# Reading a nanobody interface on a bacterial HEPN domain protein

The target is a bacterial HEPN domain-containing protein: MVDNKFTEQYLIFIVKAKQDLVLVREVLGSNTIAPEILLFHLQQAVEKLIKSLLTYNQVKFPKTHDLDDLVELAEENNIELPPLIERLTELTPYAVETRYAILHDELHDITEMLSETESFLMFVEDRVKMQLNV

The starting binder is a nanobody: EVQLVESGGGLVQAGGFLRLSCELRGSTSSDYLDAWFRQAPGKEREFVAGMTSNGISLEFVKGRFTISRDNAKSTVYLQMSSLKPEDTAIYFCARIDIDDFFVELDEVAYWGRGTQVTVSS

Predicted structure:
């Protein structure tokens, strides 16, 4: 008997977040790809990772890209998040595709943001693996 | 239409190893996860390992189980080592369409029939 559980969708969020991070890692330092595109994918990865934890814990969430809202929801439901999450919520503005002429004079350190997002991925993977490592 | 055929299960002593194979026939979307799940009697099925169409892996059994794929043979493998009695289960392979996050897994997955792995103490 195969049980069709909602919580298995957390796996899809994790693998799709990993896809975003591989993209950023592969094109890091490119002179031809706008940094905002990399930051967009970092935002997407963090969003998916928070949603994977919400899904794993059977917490429903609205369709939003606002990382502060997702973090607040996780905290309200006693889901542990690492301290670095506070810095990662700074990615929220990059959720919107930047096809408009929006001028950004100062860029985030993408290498640092990538490393911090990769640390969050490891945190999430460790949390969802705990039931298999008894 | 996708067909999945598992093989390689059996009875093995604790500490032993097995390699499970899953041959995939047919075509699906270009964005998918090939995955192994397991289900022990009276327990819910659980994810073991998976690999995306572009080779990104997710492995949940701490250092003991490794997923790999041979695209030329259209075959996904689960290499199992340091087997424990707790690993006893029916192991299922699946190909899962991962284009949509809000659809029940079984609506976008093709499942094999499963192969029994029994680890004796």

Numbering is sequential along each chain, without an antibody scheme. All structures and binding outcomes here are computed, not measured.

The site centers on the target's helical stretch from Q9 to V22, with neighboring helical residues E125, V128, K129 and L132. The nanobody meets it with its three CDR loops and part of its framework. Mutations are always in the nanobody, and each design is built from and compared with the working design, the best so far.

## The edges of CDR2 and CDR3

Design 1 is N54→Q + F102→L + D106→E. N54 grazes target Q19, F102 rests on target F13 and F61, and D106 has no steady contact. Predicted binding improves, and this becomes the working design. L102 loses those contacts, but the pose shifts: binder I96 reaches target F6, and R45 hydrogen-bonds to the target's K5 backbone. That reseating may explain the gain.

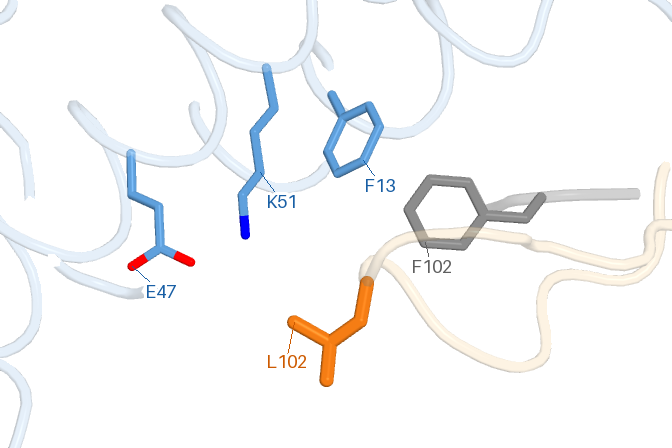
F102→L near target F13, E47 and K51, overlaid on the new pose, with the old side chain gray, the new orange and the target blue. Throughout, dashed lines are the polar contacts of just the one model drawn; some don't hold up in repeat predictions, and the text doesn't count them.

Design 2 is S57→Y + F101→Y. S57 makes a backbone hydrogen bond with target K18, and F101 lies against target K16 and K48. Following these mutations, the modelled complex is about equally stable, so the working design stands. Y101 keeps only K16. The K18 bond survives, plausibly because it needs no particular side chain.

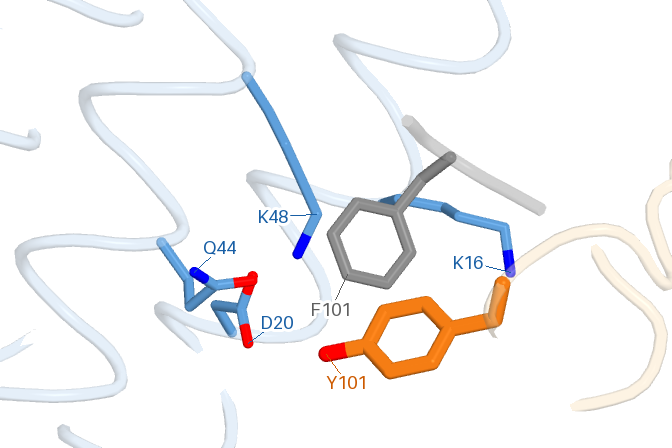
F101→Y near target K16, D20, Q44 and K48.

Design 3 is S57→T + V108→R. S57 bonds to target K18, while V108 has no lasting contact. Should these be adopted, the target is expected to be held more tightly, and both are carried forward. T57 keeps the bond and R108 finds no steady partner, so the contacts do not explain the gain.

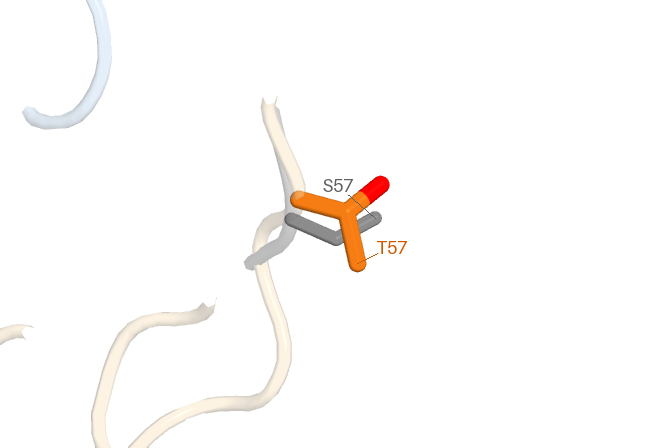
S57→T, with no target residue close enough to draw.

## The helix face and the target's N-terminal loop

Design 4 is I96→W + E107→L. Both original residues touch target F6, and E107 also meets I12. Computed binding with this pair worsens. Both leave F6, and binder R45 and W111 lose hydrogen bonds to the target's N-terminal backbone. The bulky tryptophan may displace this loop, though L107 could also contribute.

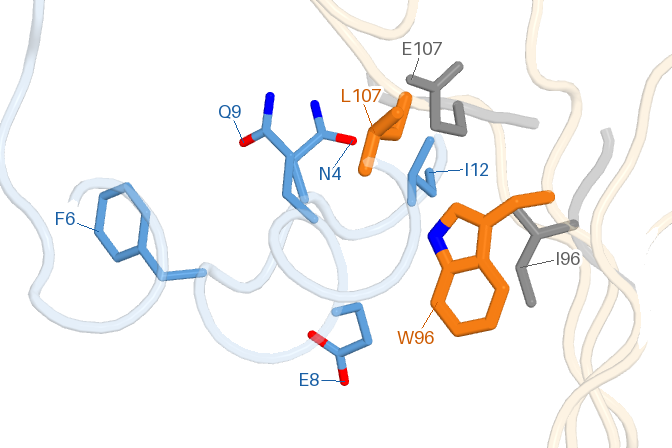
I96→W + E107→L near target N4, F6, E8, Q9 and I12.

Design 5 is I56→M + F101→I + E107→I. I56 covers target V15, K18, Q19 and V22; F101 now spans Q9, I12, F13 and K16; E107 touches F6 and I12. The resulting complex is predicted to be less stable. I107 keeps its partners, but M56 loses V15 and I101 loses Q9 and K16, suggesting poorer coverage of the helix.

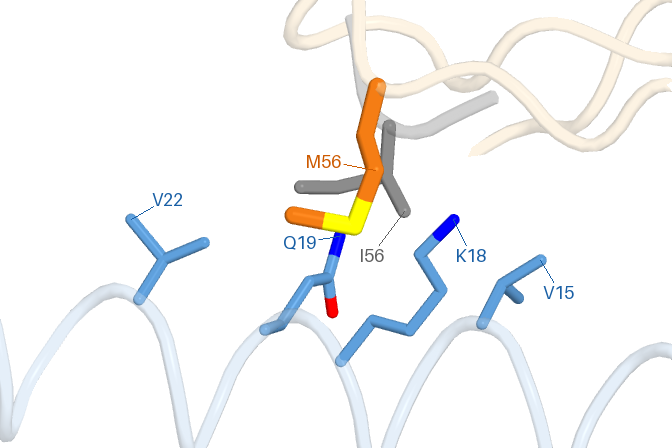
I56→M near target V15, K18, Q19 and V22.

Design 6 is T57→D + I98→L + E106→D. T57 bonds to target K18, I98 sits on target I12 and K16, and E106 has no steady partner. With these adopted, the modelled hold is far weaker. The pose is different: the K18 bond and residue 98's K16 contact vanish, while D106 engages target N4. No single cause can be separated out.

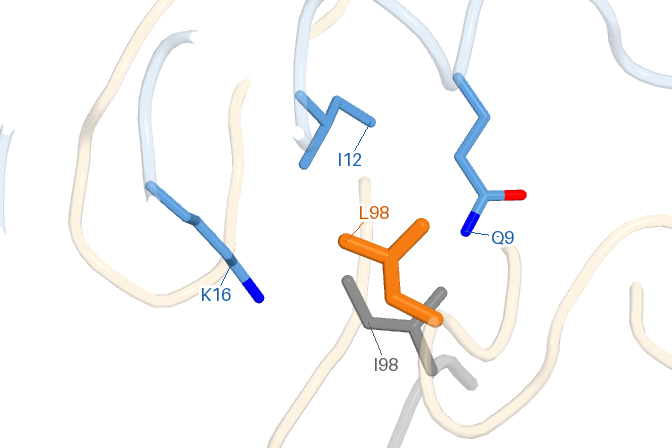
I98→L near target Q9, I12 and K16.

Design 7 is T52→S + F101→P + A109→Y. T52 rests on target V15, F101 spans the helix, and A109 brushes target F6. Predicted binding worsens. The pose shifts, S52 only skims V15, and P101 loses steady contact. Y109 reaches target E8, which apparently cannot repay the lost packing, including that of binder I96 and E107 on F6.

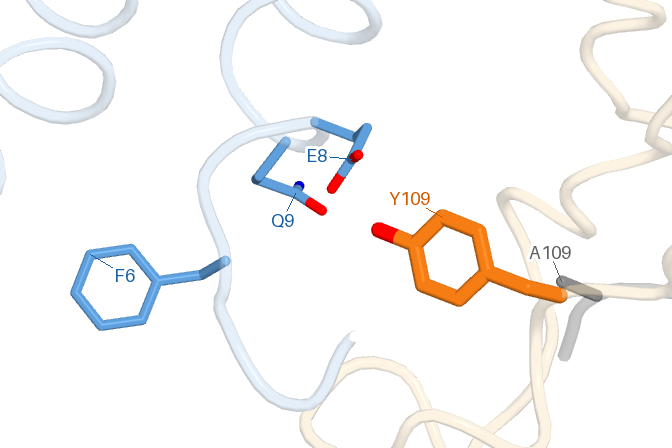
A109→Y near target F6, E8 and Q9.

## CDR2 and CDR1 along the helix

Design 8 is T57→V + L58→R + E106→D. T57 supplies the bond to target K18, L58 nestles against target I14, V15 and E125, and E106 lacks a steady contact. Following these mutations, the computed complex is far less stable. No reliable pose emerges. Burying arginine's charge against I14 and V15 may be costly, even with E125 nearby.

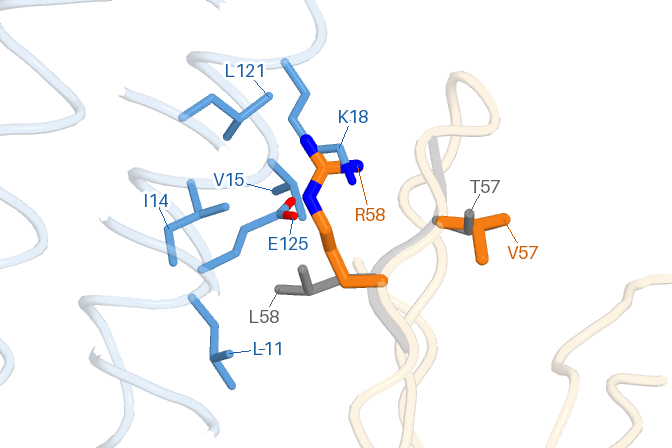
T57→V + L58→R on the working design's pose, near target I14, V15, K18 and E125.

Design 9 is D31→S + L58→F. D31 forms a salt bridge with target K16, and L58 covers target I14 and V15. Should these be adopted, the predicted hold is about equally tight, and the working design stays. The bridge disappears, while F58 keeps both nonpolar partners and trades E125 for K18. The bridge therefore looks dispensable, or else is offset by new packing.

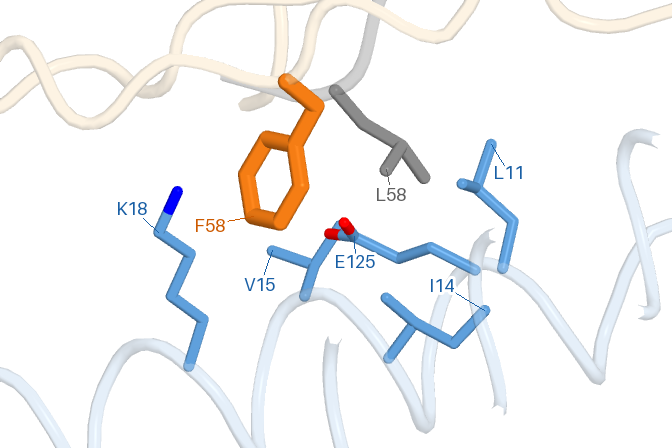
L58→F near target L11, I14, V15, K18 and E125.

Design 10 is D31→W + T52→W + L58→H. D31 pairs with target K16, while T52 and L58 flank target V15. Modelled binding is far worse, with no dependable pose. Two large tryptophans may crowd the helix, and histidine is more polar than the leucine it replaces.

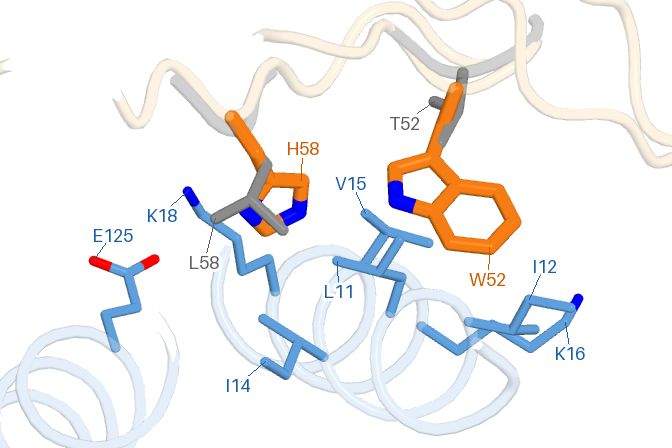
T52→W + L58→H on the working design's pose, near target I12, I14, V15 and K16.

## CDR3 around target I12 and K16

Design 11 is F101→W + A109→F. F101 spans target Q9, I12, F13 and K16, and A109 grazes target F6. Afterward, the predicted complex is less stable. W101 trades Q9 and I12 for K48. F109 gains target N4, K5 and F6, but binder F37 loses F6 and W111 loses its N4 bond. The added bulk seems to displace existing contacts.

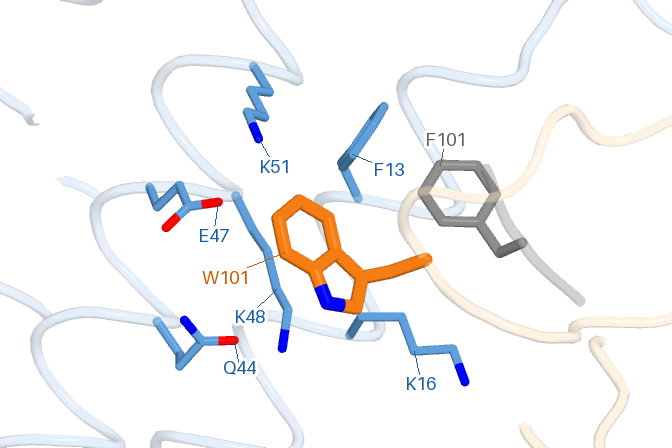
F101→W near target F13, K16, Q44 and K48.

Design 12 is I98→L + V103→F. I98 packs against target I12 and K16, whereas V103 has no steady partner. If these are adopted, the target is expected to be held more weakly. F103 gains nothing, L98 swaps K16 packing for a backbone hydrogen bond, and binder E107 leaves target F6 and I12. Isoleucine's branching may fit better here.

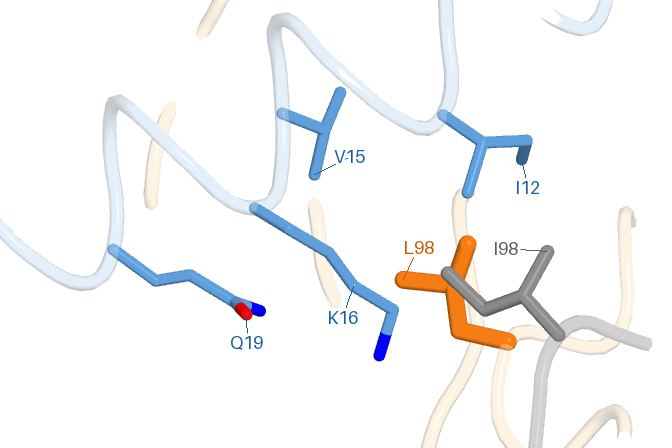
I98→L near target I12, V15, K16 and Q19.

Design 13 is I98→S + F101→L, replacing two residues that both cover target I12 and K16. Computed binding worsens. S98 only brushes them and L101 keeps just K16, probably leaving too little nonpolar surface against the helix.

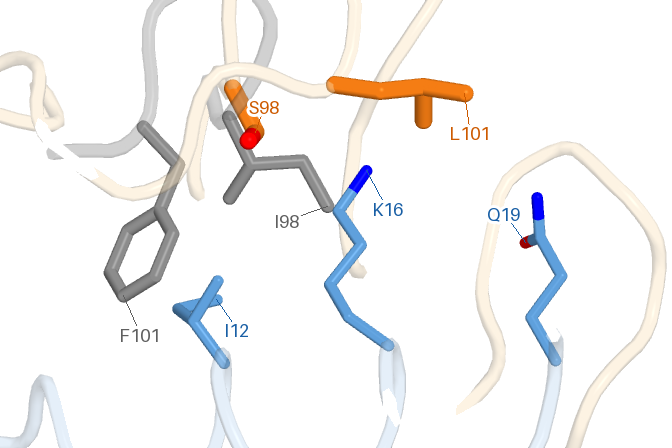
I98→S + F101→L near target I12, K16 and Q19.

## CDR2 together with its neighboring loops

Design 14 is D31→F + I56→D + L58→R. D31 bridges to target K16, while I56 and L58 cover the patch around target V15. Following these mutations, the modelled complex is far less stable, and no convincing pose forms. Two charges replace nonpolar packing, a likely penalty because charged groups resist losing their water.

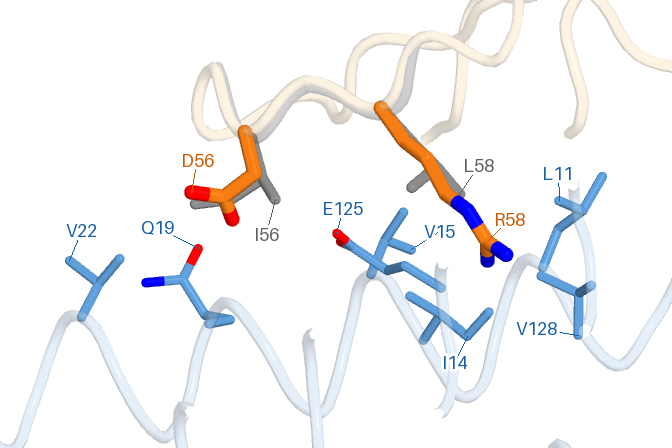
I56→D + L58→R on the working design's pose, near target I14, V15, Q19 and V22.

Design 15 is T57→S + L105→V. T57 bonds to target K18, and L105 skims target Q9. Should these be adopted, the predicted hold is about the same, so neither is kept. S57 preserves the bond and V105 loses its marginal contact. Neither original side chain appears essential.

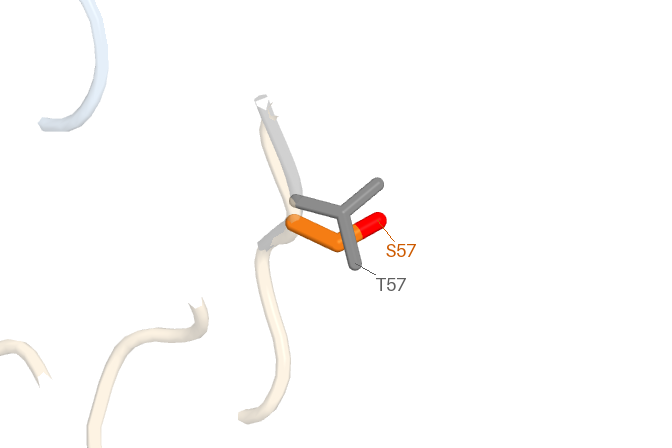
T57→S, with no target residue near enough to show.

Design 16 is L58→R + I98→E + F101→W. L58 lies on target I14, V15 and E125, while I98 and F101 share target I12 and K16. Predicted binding is far worse, without a trustworthy pose. Charge on two nonpolar patches is a plausible cause. Every design containing R58 fares this way, although none tests it alone.

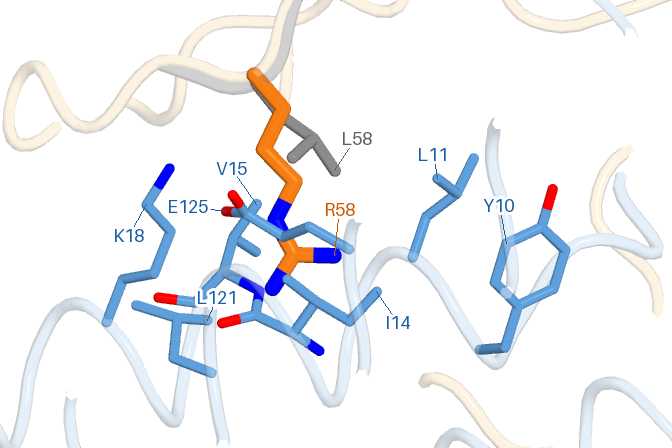
L58→R on the working design's pose, near target L11, I14, V15 and E125.

Design 17 is T52→I + L105→F. T52 touches target V15, and L105 grazes target Q9. The computed complex is then less stable. I52 keeps V15 and adds Q19, binder Q54 hydrogen-bonds to Q19, and F105 still only grazes Q9. These contacts do not account for the decline.

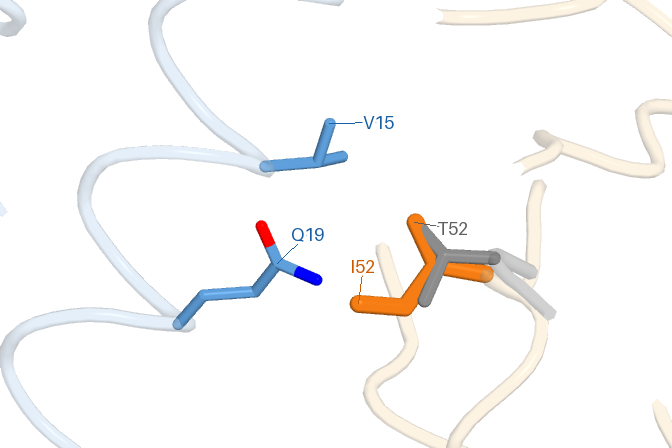
T52→I near target V15 and Q19.

Design 18 is Q54→N + T57→S + E106→D. Q54 brushes target Q19, T57 bonds to target K18, and E106 has no steady partner. With these adopted, the expected hold is far weaker. The pose changes, S57 leaves K18, and D106 binds target N4, as in design 6. Since design 15 tolerates S57, suspicion falls on N54 or D106, though the starting nanobody carries both.

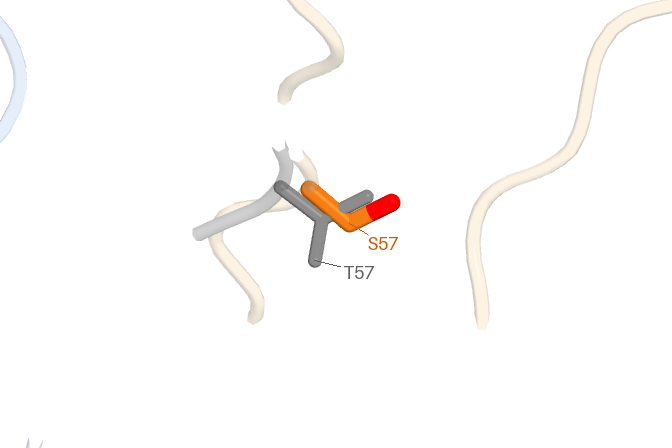
T57→S overlaid on the new pose, with no target residue close enough to draw.

## What the target wants from a binder

The best overall is design 3, carrying N54→Q + S57→T + F102→L + D106→E + V108→R. It is predicted to bind far better than the start, with a confidently modelled interface.

Its sequence is: EVQLVESGGGLVQAGGFLRLSCELRGSTSSDYLDAWFRQAPGKEREFVAGMTSQGITLEFVKGRFTISRDNAKSTVYLQMSSLKPEDTAIYFCARIDIDDFLVELEERAYWGRGTQVTVSS

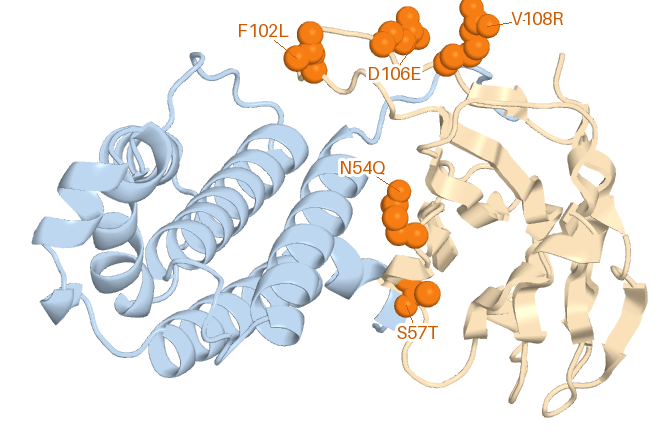
The final complex, with the target pale blue, the binder pale orange and side chains changed from the start as orange spheres.

The predictions favor well-fitted nonpolar cover along the target helix. In CDR2, that means I56 and leucine or phenylalanine at 58 around target V15, with a small threonine at 52. Position 57 contributes a backbone bond to target K18 and accepts threonine, serine or tyrosine. In CDR3, I98 and phenylalanine or tyrosine at 101 are favored along target I12 to K16.

The favored pose also holds the target's N-terminal loop: binder F37, I96 and E107 surround F6, while R45 and W111 hydrogen-bond to the loop's backbone. Framework F47 and F60, never mutated here, cover target L11, and F60 extends to V128, K129 and L132.

The predictions disfavor charge at 56, 58 or 98, extra bulk at 52, 96 or 109, and nonaromatic residues or tryptophan at 101. They favor keeping E106 over aspartate, although it makes no steady contact. Because every design combines mutations, these preferences are inferences from recurring patterns and modelled contacts.